Designing a minibinder against TsaE

The binder covered a patch of TsaE built around an exposed beta strand, with hydrophobic side chains along it and acidic residues in the loops and helices on either side. The target was the tRNA threonylcarbamoyladenosine biosynthesis protein TsaE from Desulfomonile tiedjei, and the binder was a 63-residue miniprotein. All structures and binding effects here were computed, and it would take experiments to confirm them.

Target sequence: MRKTFEITSKSESDTFELGNAIGRILKPGDTIFMLGELGSGKTRLAKGIVSAAVGIPQEEVVSPTFTLINCFEGDFDVYHADLYRLAPNQVEGIGLEDALDQGGALIVEWADRINAFQEDTLIVHIRFGEVPDSRIINLEWQADGTWRNRLESAARALFNNWKLPDDPSVGLGTE

Starting binder: MKVLVQMQFLARFSEEERQFKINRMIRHFERRGFRLYANEFEEVYFGNGSMVYLTFLGFEKDN

The predicted pose of the binder on its target:
Amino acid sequence: MRKTFEITSKSESDTFELGNAIGRILKPGDTIFMLGELGSGKTRLAKGIVSAAVGIPQEEVVSPTFTLINCFEGDFDVYHADLYRLAPNQVEGIGLEDALDQGGALIVEWADRINAFQEDTLIVHIRFGEVPDSRIINLEWQADGTWRNRLESAARALFNNWKLPDDPSVGLGTE
Amino acid sequence: MKVLVQMQFLARFSEEERQFKINRMIRHFERRGFRLYANEFEEVYFGNGSMVYLTFLGFEKDN
Repeated sequence: MRKTFEITSKSESDTFELGNAIGRILKPGDTIFMLGELGSGKTRLAKGIVSAAVGIPQEEVVSPTFTLINCFEGDFDVYHADLYRLAPNQVEGIGLEDALDQGGALIVEWADRINAFQEDTLIVHIRFGEVPDSRIINLEWQADGTWRNRLESAARALFNNWKLPDDPSVGLGTE
Repeated sequence: MKVLVQMQFLARFSEEERQFKINRMIRHFERRGFRLYANEFEEVYFGNGSMVYLTFLGFEKDN
């Protein structure tokens, strides 16, 4: 069974800050899939995750011009892949799972190109909000997976200003 | 037409560990039928005085 939690981001800064919150709870072996339209903010969110996970300022998270995969060295390596230019059969041929086999974490933009991966993946859907700088960001995870407790903990400590819309997913154990 | 994999590895800590990881990546893609066409290294310095070792790897495979 999968759970969801919706966040409204009011700005690029909010989107980066959400990335930081996710990055602080990132662990070796984690996979994050990012889905959304071109320009929706996937890269901004990914940079926030990397910045917090490896402990570097945002300006040190180098943006690729043509790069498919960026690897950032930290306490564990964080791989950022952008699959926009690949067909699903081409994605399978590059062996993205190797990042996890080496004890890294994997963040994938345009992950709809992937046919199958591990069940315990955090899936992030980003869409445009009603105003130009706003975004609607949906987090989706396995209810019995490893993300539940970390997201619940993060929501209490890290997401204080975010309101759950109609779903108390941040309090997944709430009676 | 070709499948291109372009990769950047940003290392902060050790030249020896960087080289080991780069060599492993090259073997990984070569086993999958890719050819290495670029292996470029630079030191990137930031305004705060910090530095990273940036390695660019380019791989290509005929489809």

In the starting model, the binder's first strand paired with the target's backbone from Leu68 to Glu73, while its helix lay across the target's Ile94, Gly95 and Asp98. Each round edited the best design so far and was compared with it.

Round 1. Tyrosine went in place of the binder's Ala11, which grazed the target's Glu73, and alanine in place of Phe46, which rested against the target's Glu60. The result was a poorer predicted binder. Tyr11 leaned on Glu73, but Ala46 hardly reached Glu60, and the binder's Arg12 lost its salt bridge there. Removing the ring may have loosened this edge, though either edit could have been responsible.

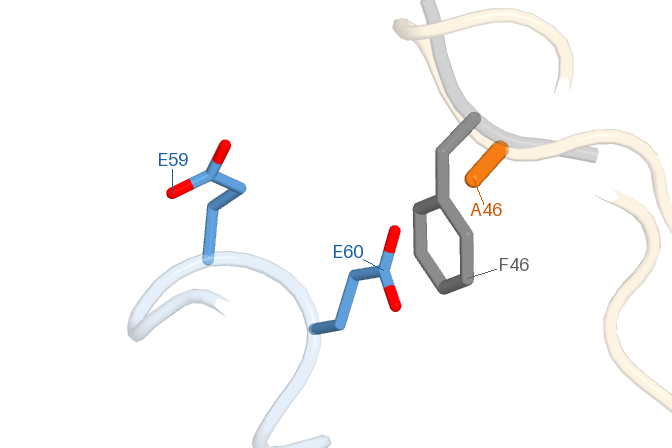
Alanine in place of Phe46 near the target's Glu59 and Glu60, with the old side chain gray, the new one orange and target residues blue. In every panel, a dashed line is a polar contact in that particular model; the text goes by what most predictions agree on, which may be fewer bonds.

Round 2. Proline was tried in place of Leu4, a first-strand residue that only brushed the target's Leu68. This was computed to be highly unfavorable, and no reliable binding pose emerged. Proline lacks a backbone NH and may have disturbed the strand as it was then paired.

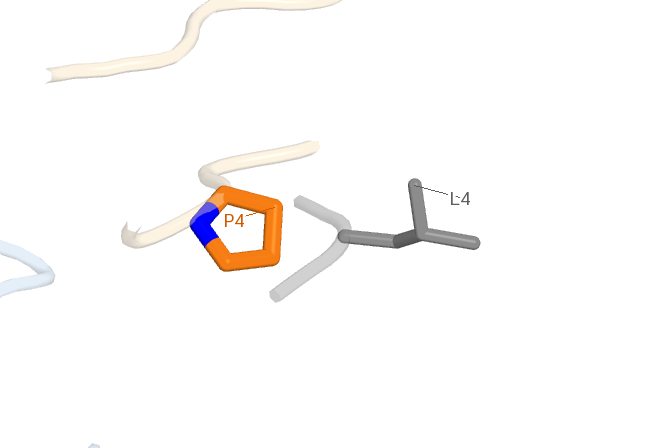
Proline in place of Leu4, with no target residue close enough to draw.

Round 3. Histidine went in place of Phe56, on the binder's third strand, which lightly touched the target's Thr67. Predicted binding was essentially unchanged. Histidine made the same faint contact, so in this pose little seemed to depend on the choice of ring.

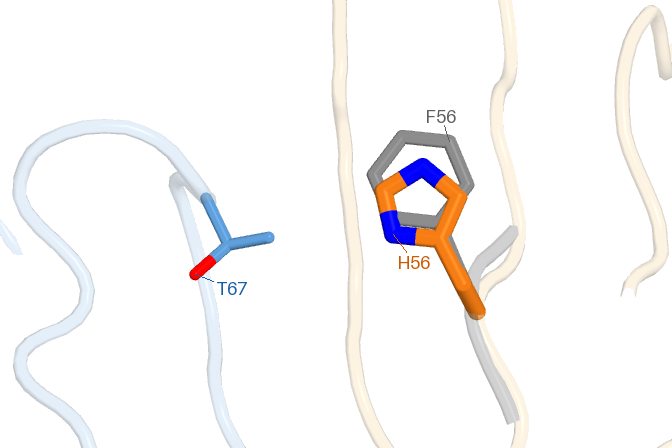
Histidine in place of Phe56, beside the target's Thr67.

Round 4. Leucine was put in place of Arg32, a binder helix residue that lay against the target's Gly95 and formed a salt bridge with Glu97. The edit was predicted to impair binding. Leucine only skimmed Ile94 and Gly95, and the binder's His28 lost its hydrogen bond to the Ile94 backbone. A shorter, uncharged side chain apparently could not secure the helix.

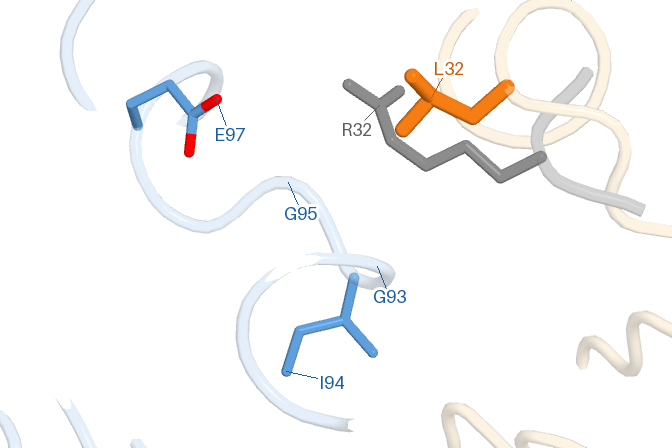
Leucine in place of Arg32, near the target's Ile94, Gly95 and Glu97.

Round 5. Phenylalanine was tried in place of the same Arg32, with its contacts to the target's Gly95 and Glu97. This too gave a poorer predicted binder. The ring covered Gly95 and Asp98, but the salt bridge and the His28 hydrogen bond were again missing. Bulk seemed no substitute for positive charge at this acidic spot.

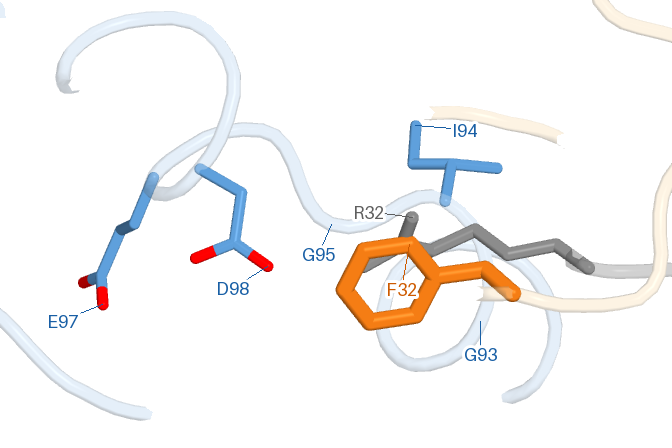
Phenylalanine in place of Arg32, near the target's Gly95, Glu97 and Asp98.

Round 6. Arginine went in place of Leu10, and lysine in place of Leu54. The binder's Leu10 had nestled against the target's Val62 and Phe72 and bonded through its backbone to Cys71 and Glu73, while Leu54 had no lasting contact. The pair was predicted to improve binding and was carried forward. Arg10 hydrogen-bonded to the target's Val54 backbone and lay against Ile56, whereas Lys54 just grazed Val62. The binder also shifted, its first strand apparently sliding two residues along the target and bringing Met1 onto the target's Gln90 and Leu4 onto Phe66. Arginine may have favored this pairing by fitting poorly in leucine's hydrophobic niche.

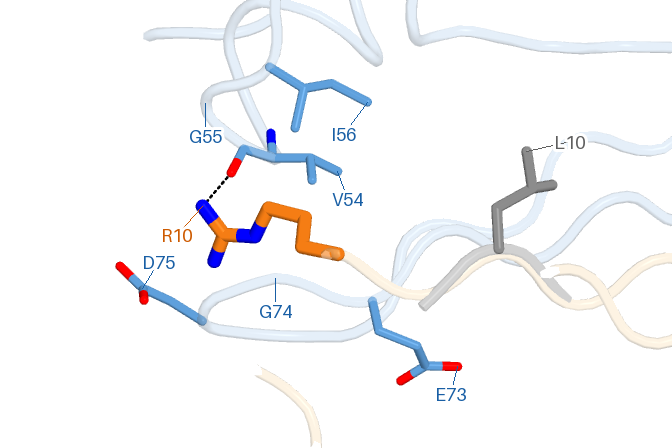
Arginine in place of Leu10 near the target's Val54, Ile56 and Glu73, with the old binder laid onto the new pose.

Round 7. Proline was again put in place of Leu4, which now touched the target's Phe66 and Thr67 and made backbone hydrogen bonds with Leu68 and Ile69. The edit was computed to be favorable and joined the best design so far. Pro4 kept those contacts and added side-chain contact with Leu68. Unlike in round 2, position 4 now sat where the strand pairing began, which plausibly needed only its carbonyl and left room for a rigid ring.

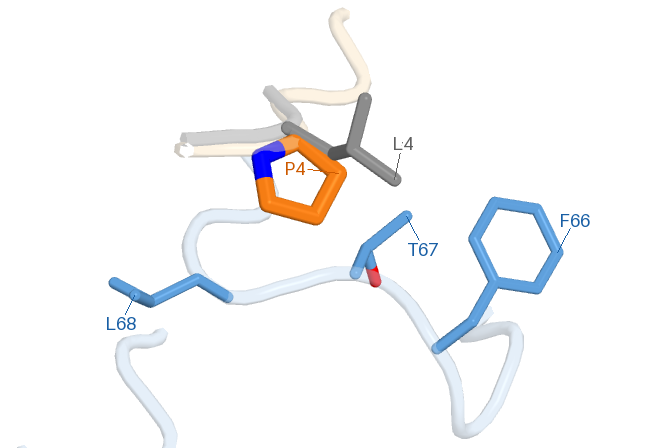
Proline in place of Leu4, beside the target's Phe66, Thr67 and Leu68.

Round 8. Glutamine went in place of Met7, which lay against the target's Cys71, and histidine in place of Phe56, now resting on the target's Phe66. Together they were predicted to impair binding. Gln7 hydrogen-bonded to Glu73, while His56 left Phe66 and only brushed Pro64. Both edits gave up a nonpolar contact, so either could have explained the loss.

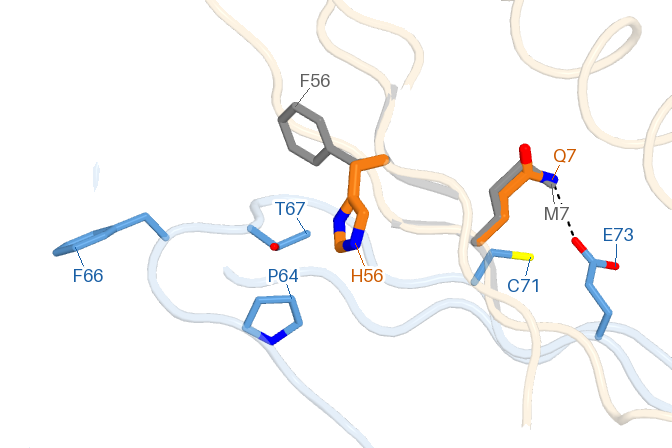
Glutamine in place of Met7 and histidine in place of Phe56, with the target's Pro64, Phe66, Cys71 and Glu73.

Round 9. Aspartate was tried in place of Asn63, the binder's last residue, which had no regular contact with the target. The edit was computed to be about neutral. Aspartate also stayed clear of the target, probably too far away for its charge to matter.

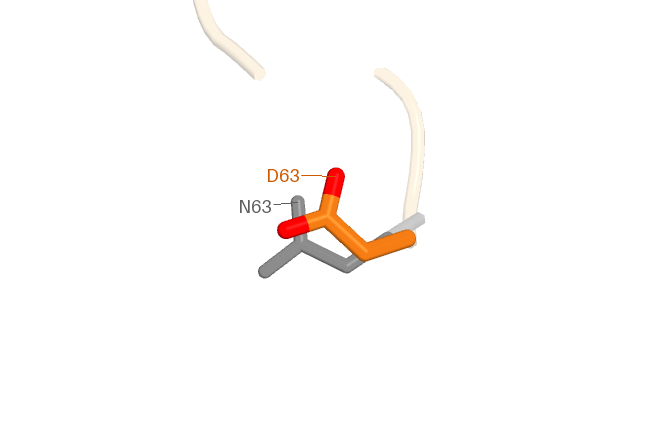
Aspartate in place of Asn63, with no target residue close enough to draw.

Round 10. Glutamine alone went in place of Met7, the neighbor of the target's Cys71. Predicted binding stayed about level, and the edit was not kept. A hydrogen bond to the target's Glu73 seemed to make up for the lost packing. That pointed to histidine at position 56 as the likelier problem in round 8, since the shifted pose had given Phe56 an aromatic partner it lacked in round 3.

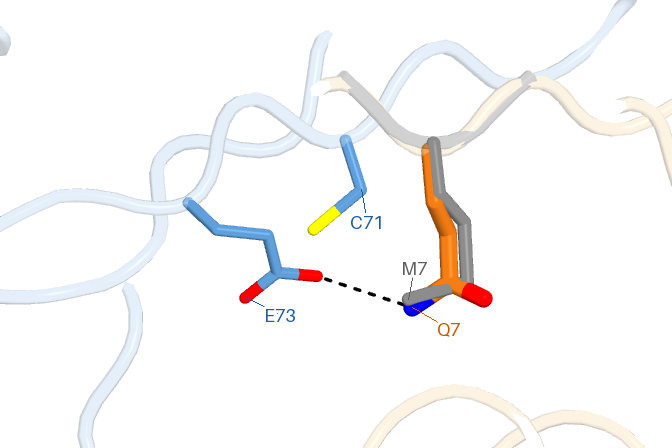
Glutamine in place of Met7, near the target's Cys71 and Glu73.

Round 11. Alanine was put in place of Met1, which rested on the target's Gln90. This made a poorer predicted binder. Alanine scarcely reached Gln90, and the binder's Gln6 lost a hydrogen bond to the target's Asn70. Methionine's length probably helped hold down the start of the strand.

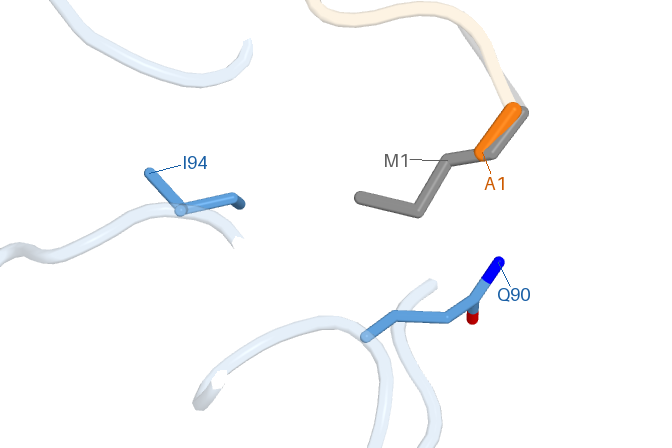
Alanine in place of Met1, near the target's Gln90 and Ile94.

Round 12. Leucine went back in place of Arg10, which touched the target's Val54 and Ile56 and hydrogen-bonded to the Val54 backbone. The reversal was predicted to impair binding severely. Leu10 returned to the target's Val62 and Phe72, the binder slid back toward its starting pose, and Met1 and Pro4 lost contacts. Lys54 was still present, so arginine appeared to be what held the newer pairing. The old pairing may also have suited Pro4 badly, as round 2 suggested.

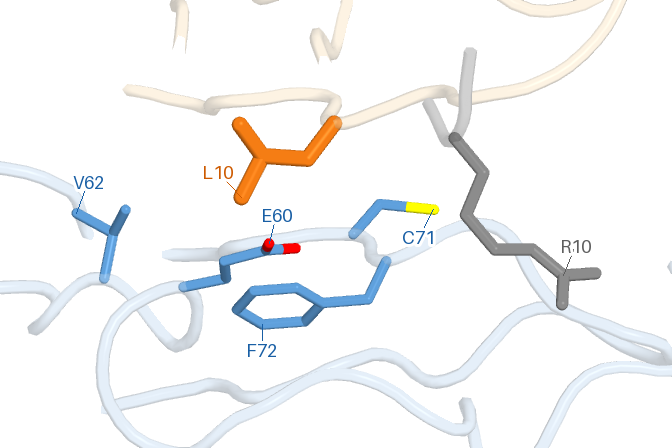
Leucine in place of Arg10 near the target's Val62, Cys71 and Phe72, with the old binder laid onto the new pose.

Round 13. Methionine was tried in place of Phe13, a binder loop residue lying against the target's Glu73. The result was a better predicted binder and became the best design so far. Met13 kept that contact, while Arg10 exchanged its hydrogen bond to the target's Val54 for a backbone hydrogen bond and a salt bridge with Glu73. The binder's Lys21 let go of Glu73. The flexible methionine may have given Arg10 room to settle.

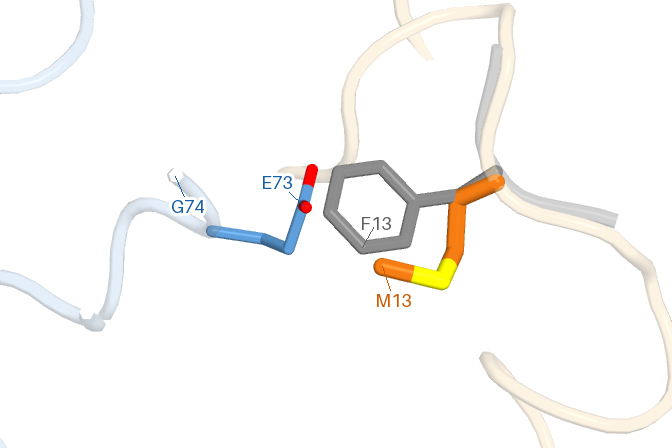
Methionine in place of Phe13, beside the target's Glu73 and Gly74.

Round 14. Proline went in place of Met7, which touched the target's Cys71, and leucine in place of Met25, a helix residue grazing the target's Cys71 and Tyr79. The combination was computed to be strongly unfavorable. Leu25 settled against Cys71, but Pro7 nearly lost it, and contacts slipped at the binder's Pro4, Gln6 and Arg10. A proline in the middle of the paired strand was the likelier cause, though it was not tested alone.

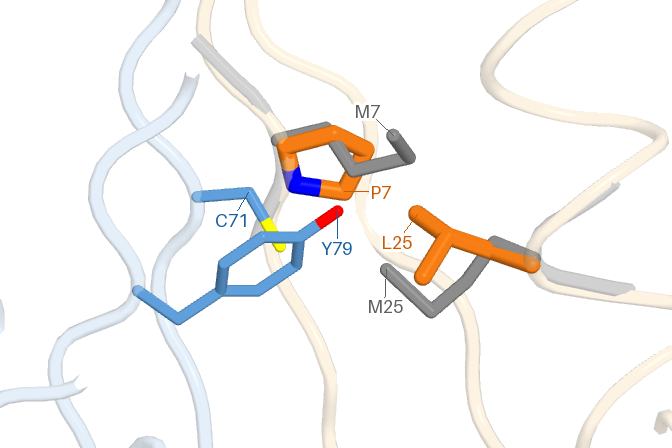
Proline in place of Met7 and leucine in place of Met25, near the target's Cys71 and Tyr79.

Round 15. Aspartate was put in place of Pro4, which sat against the target's Phe66, Thr67 and Leu68, and glutamate in place of Arg12, by now only brushing the target's Glu73 and Asp75. This gave a poorer predicted binder. Asp4 kept the backbone bonds but lost side-chain contact with Phe66 and Leu68, and Glu12 had no stable partner. Lost hydrophobic contact and extra negative charge near an acidic surface could both have contributed.

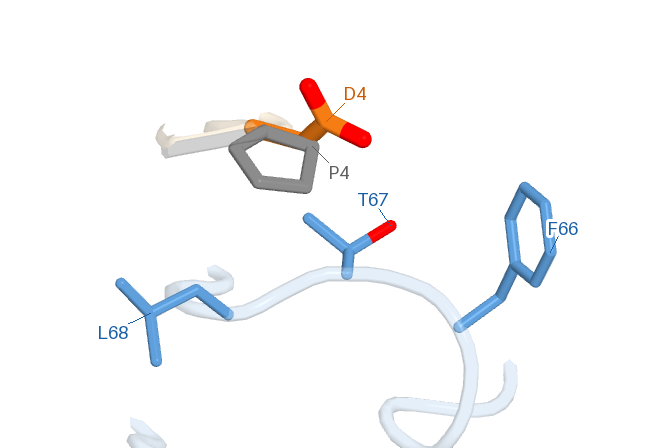
Aspartate in place of Pro4, beside the target's Phe66, Thr67 and Leu68.

Round 16. Methionine went in place of Arg10, which touched the target's Val54 and Gly74 and formed salt bridges with Glu73 and Asp75. Glutamine went in place of Met25, at the fringe of the target's Cys71 and Tyr79. The edits were predicted to impair binding. Gln25 hydrogen-bonded to Tyr79, but Met10 retained only Val54. The missing salt bridges offered a plausible reason, although the two edits were not separated.

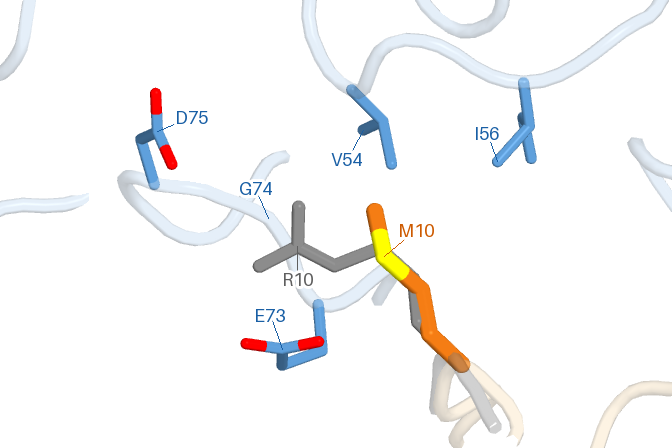
Methionine in place of Arg10, near the target's Val54, Glu73 and Asp75.

Round 17. Phenylalanine was tried in place of Arg12, with its faint contacts to the target's Glu73 and Asp75. It made no appreciable difference to predicted binding and was not kept. The ring found no steady partner, suggesting that position 12 contributed little in this pose.

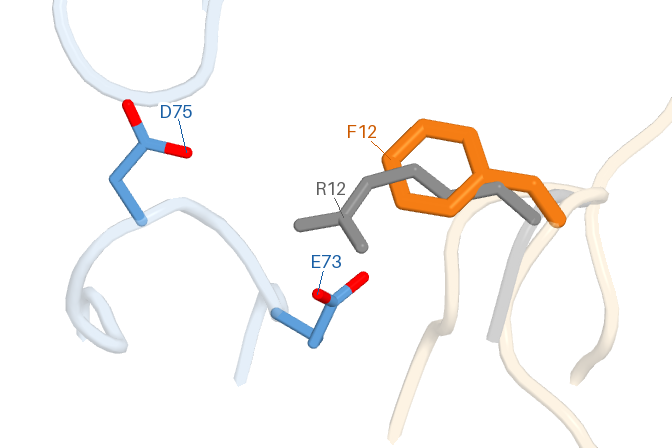
Phenylalanine in place of Arg12, near the target's Glu73 and Asp75.

Round 18. Leucine went in place of Phe29, a helix residue resting on the target's Ile94. The design was a comparable predicted binder, so Phe29 stayed. Leucine also reached Ile94, with some rearrangement of nearby hydrogen bonds. Either hydrophobic side chain seemed adequate.

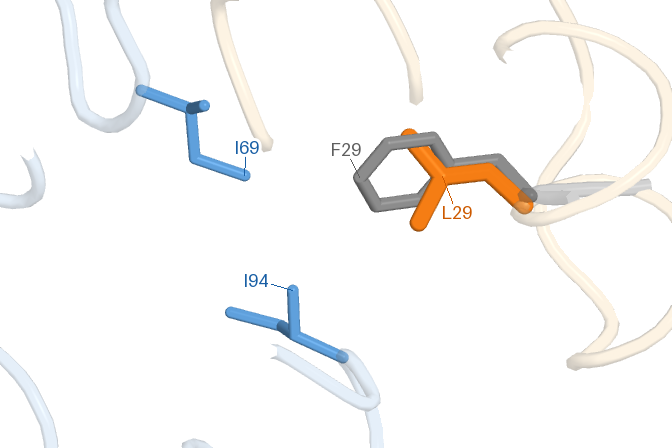
Leucine in place of Phe29, near the target's Ile69 and Ile94.

Round 19. Glutamate was put in place of Arg10, the partner of the target's Glu73 and Asp75, and phenylalanine in place of Lys21, which formed a salt bridge with the target's Asp77. The outcome was a much poorer predicted binder. Phe21 leaned on Glu73, Glu10 lost steady contact altogether, and the binder's Arg24 and His28 lost hydrogen bonds. Both edits removed positive charge facing acidic residues, and glutamate was probably repelled as well.

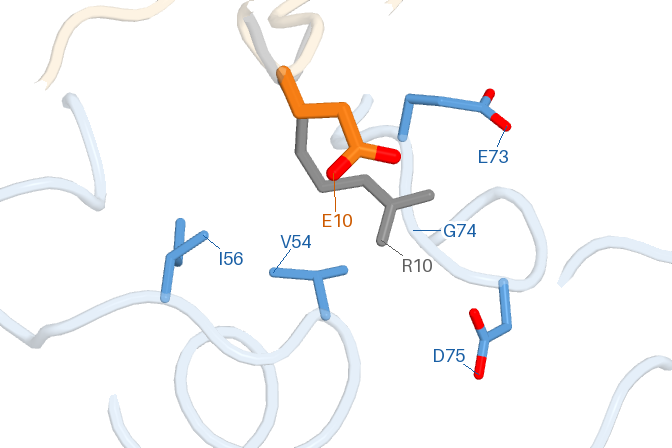
Glutamate in place of Arg10, near the target's Val54, Glu73 and Asp75.

The best design overall came from round 13 and carried Pro4, Arg10, Met13 and Lys54. It was a far better predicted binder than the start, with a confidently modelled interface.

Final binder: MKVPVQMQFRARMSEEERQFKINRMIRHFERRGFRLYANEFEEVYFGNGSMVYKTFLGFEKDN

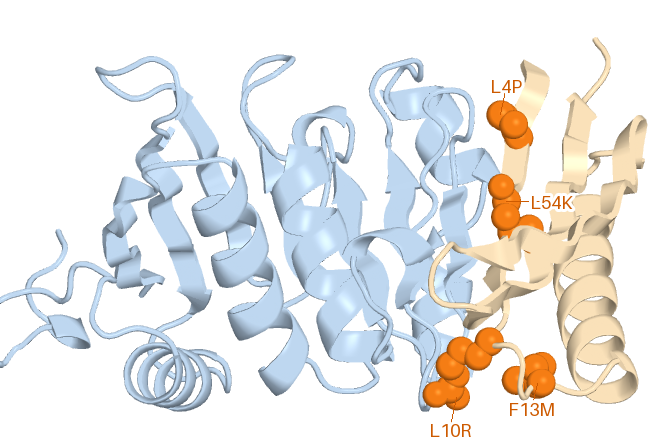
The final complex, with the target pale blue, the binder pale orange and side chains that differ from the start as orange spheres.

For this target, the predictions favor a binder strand that pairs with the target's Leu68 to Glu73 through positions 4, 6 and 8. Proline suits position 4 in that pairing, against the target's Phe66, Thr67 and Leu68, and a long side chain such as methionine suits position 1, over Gln90 and Ile94. Phenylalanine appears preferable at position 56, against Phe66, while either phenylalanine or leucine serves at position 29, against Ile94.

The acidic rim favors positive charge on the binder: Arg10 for the target's Glu73 and Asp75, with a flexible Met13 nearby, Arg32 for Glu97 and Asp98, and probably Lys21 for Asp77. Binder positions 12 and 63 appear more forgiving, and position 7 accepts methionine or glutamine. The predictions argue against swapping Arg10 or Arg32 for hydrophobic residues or shortening Met1. Less certainly, since these edits came in pairs, they also argue against proline in the middle of the paired strand and acidic residues facing the target's own.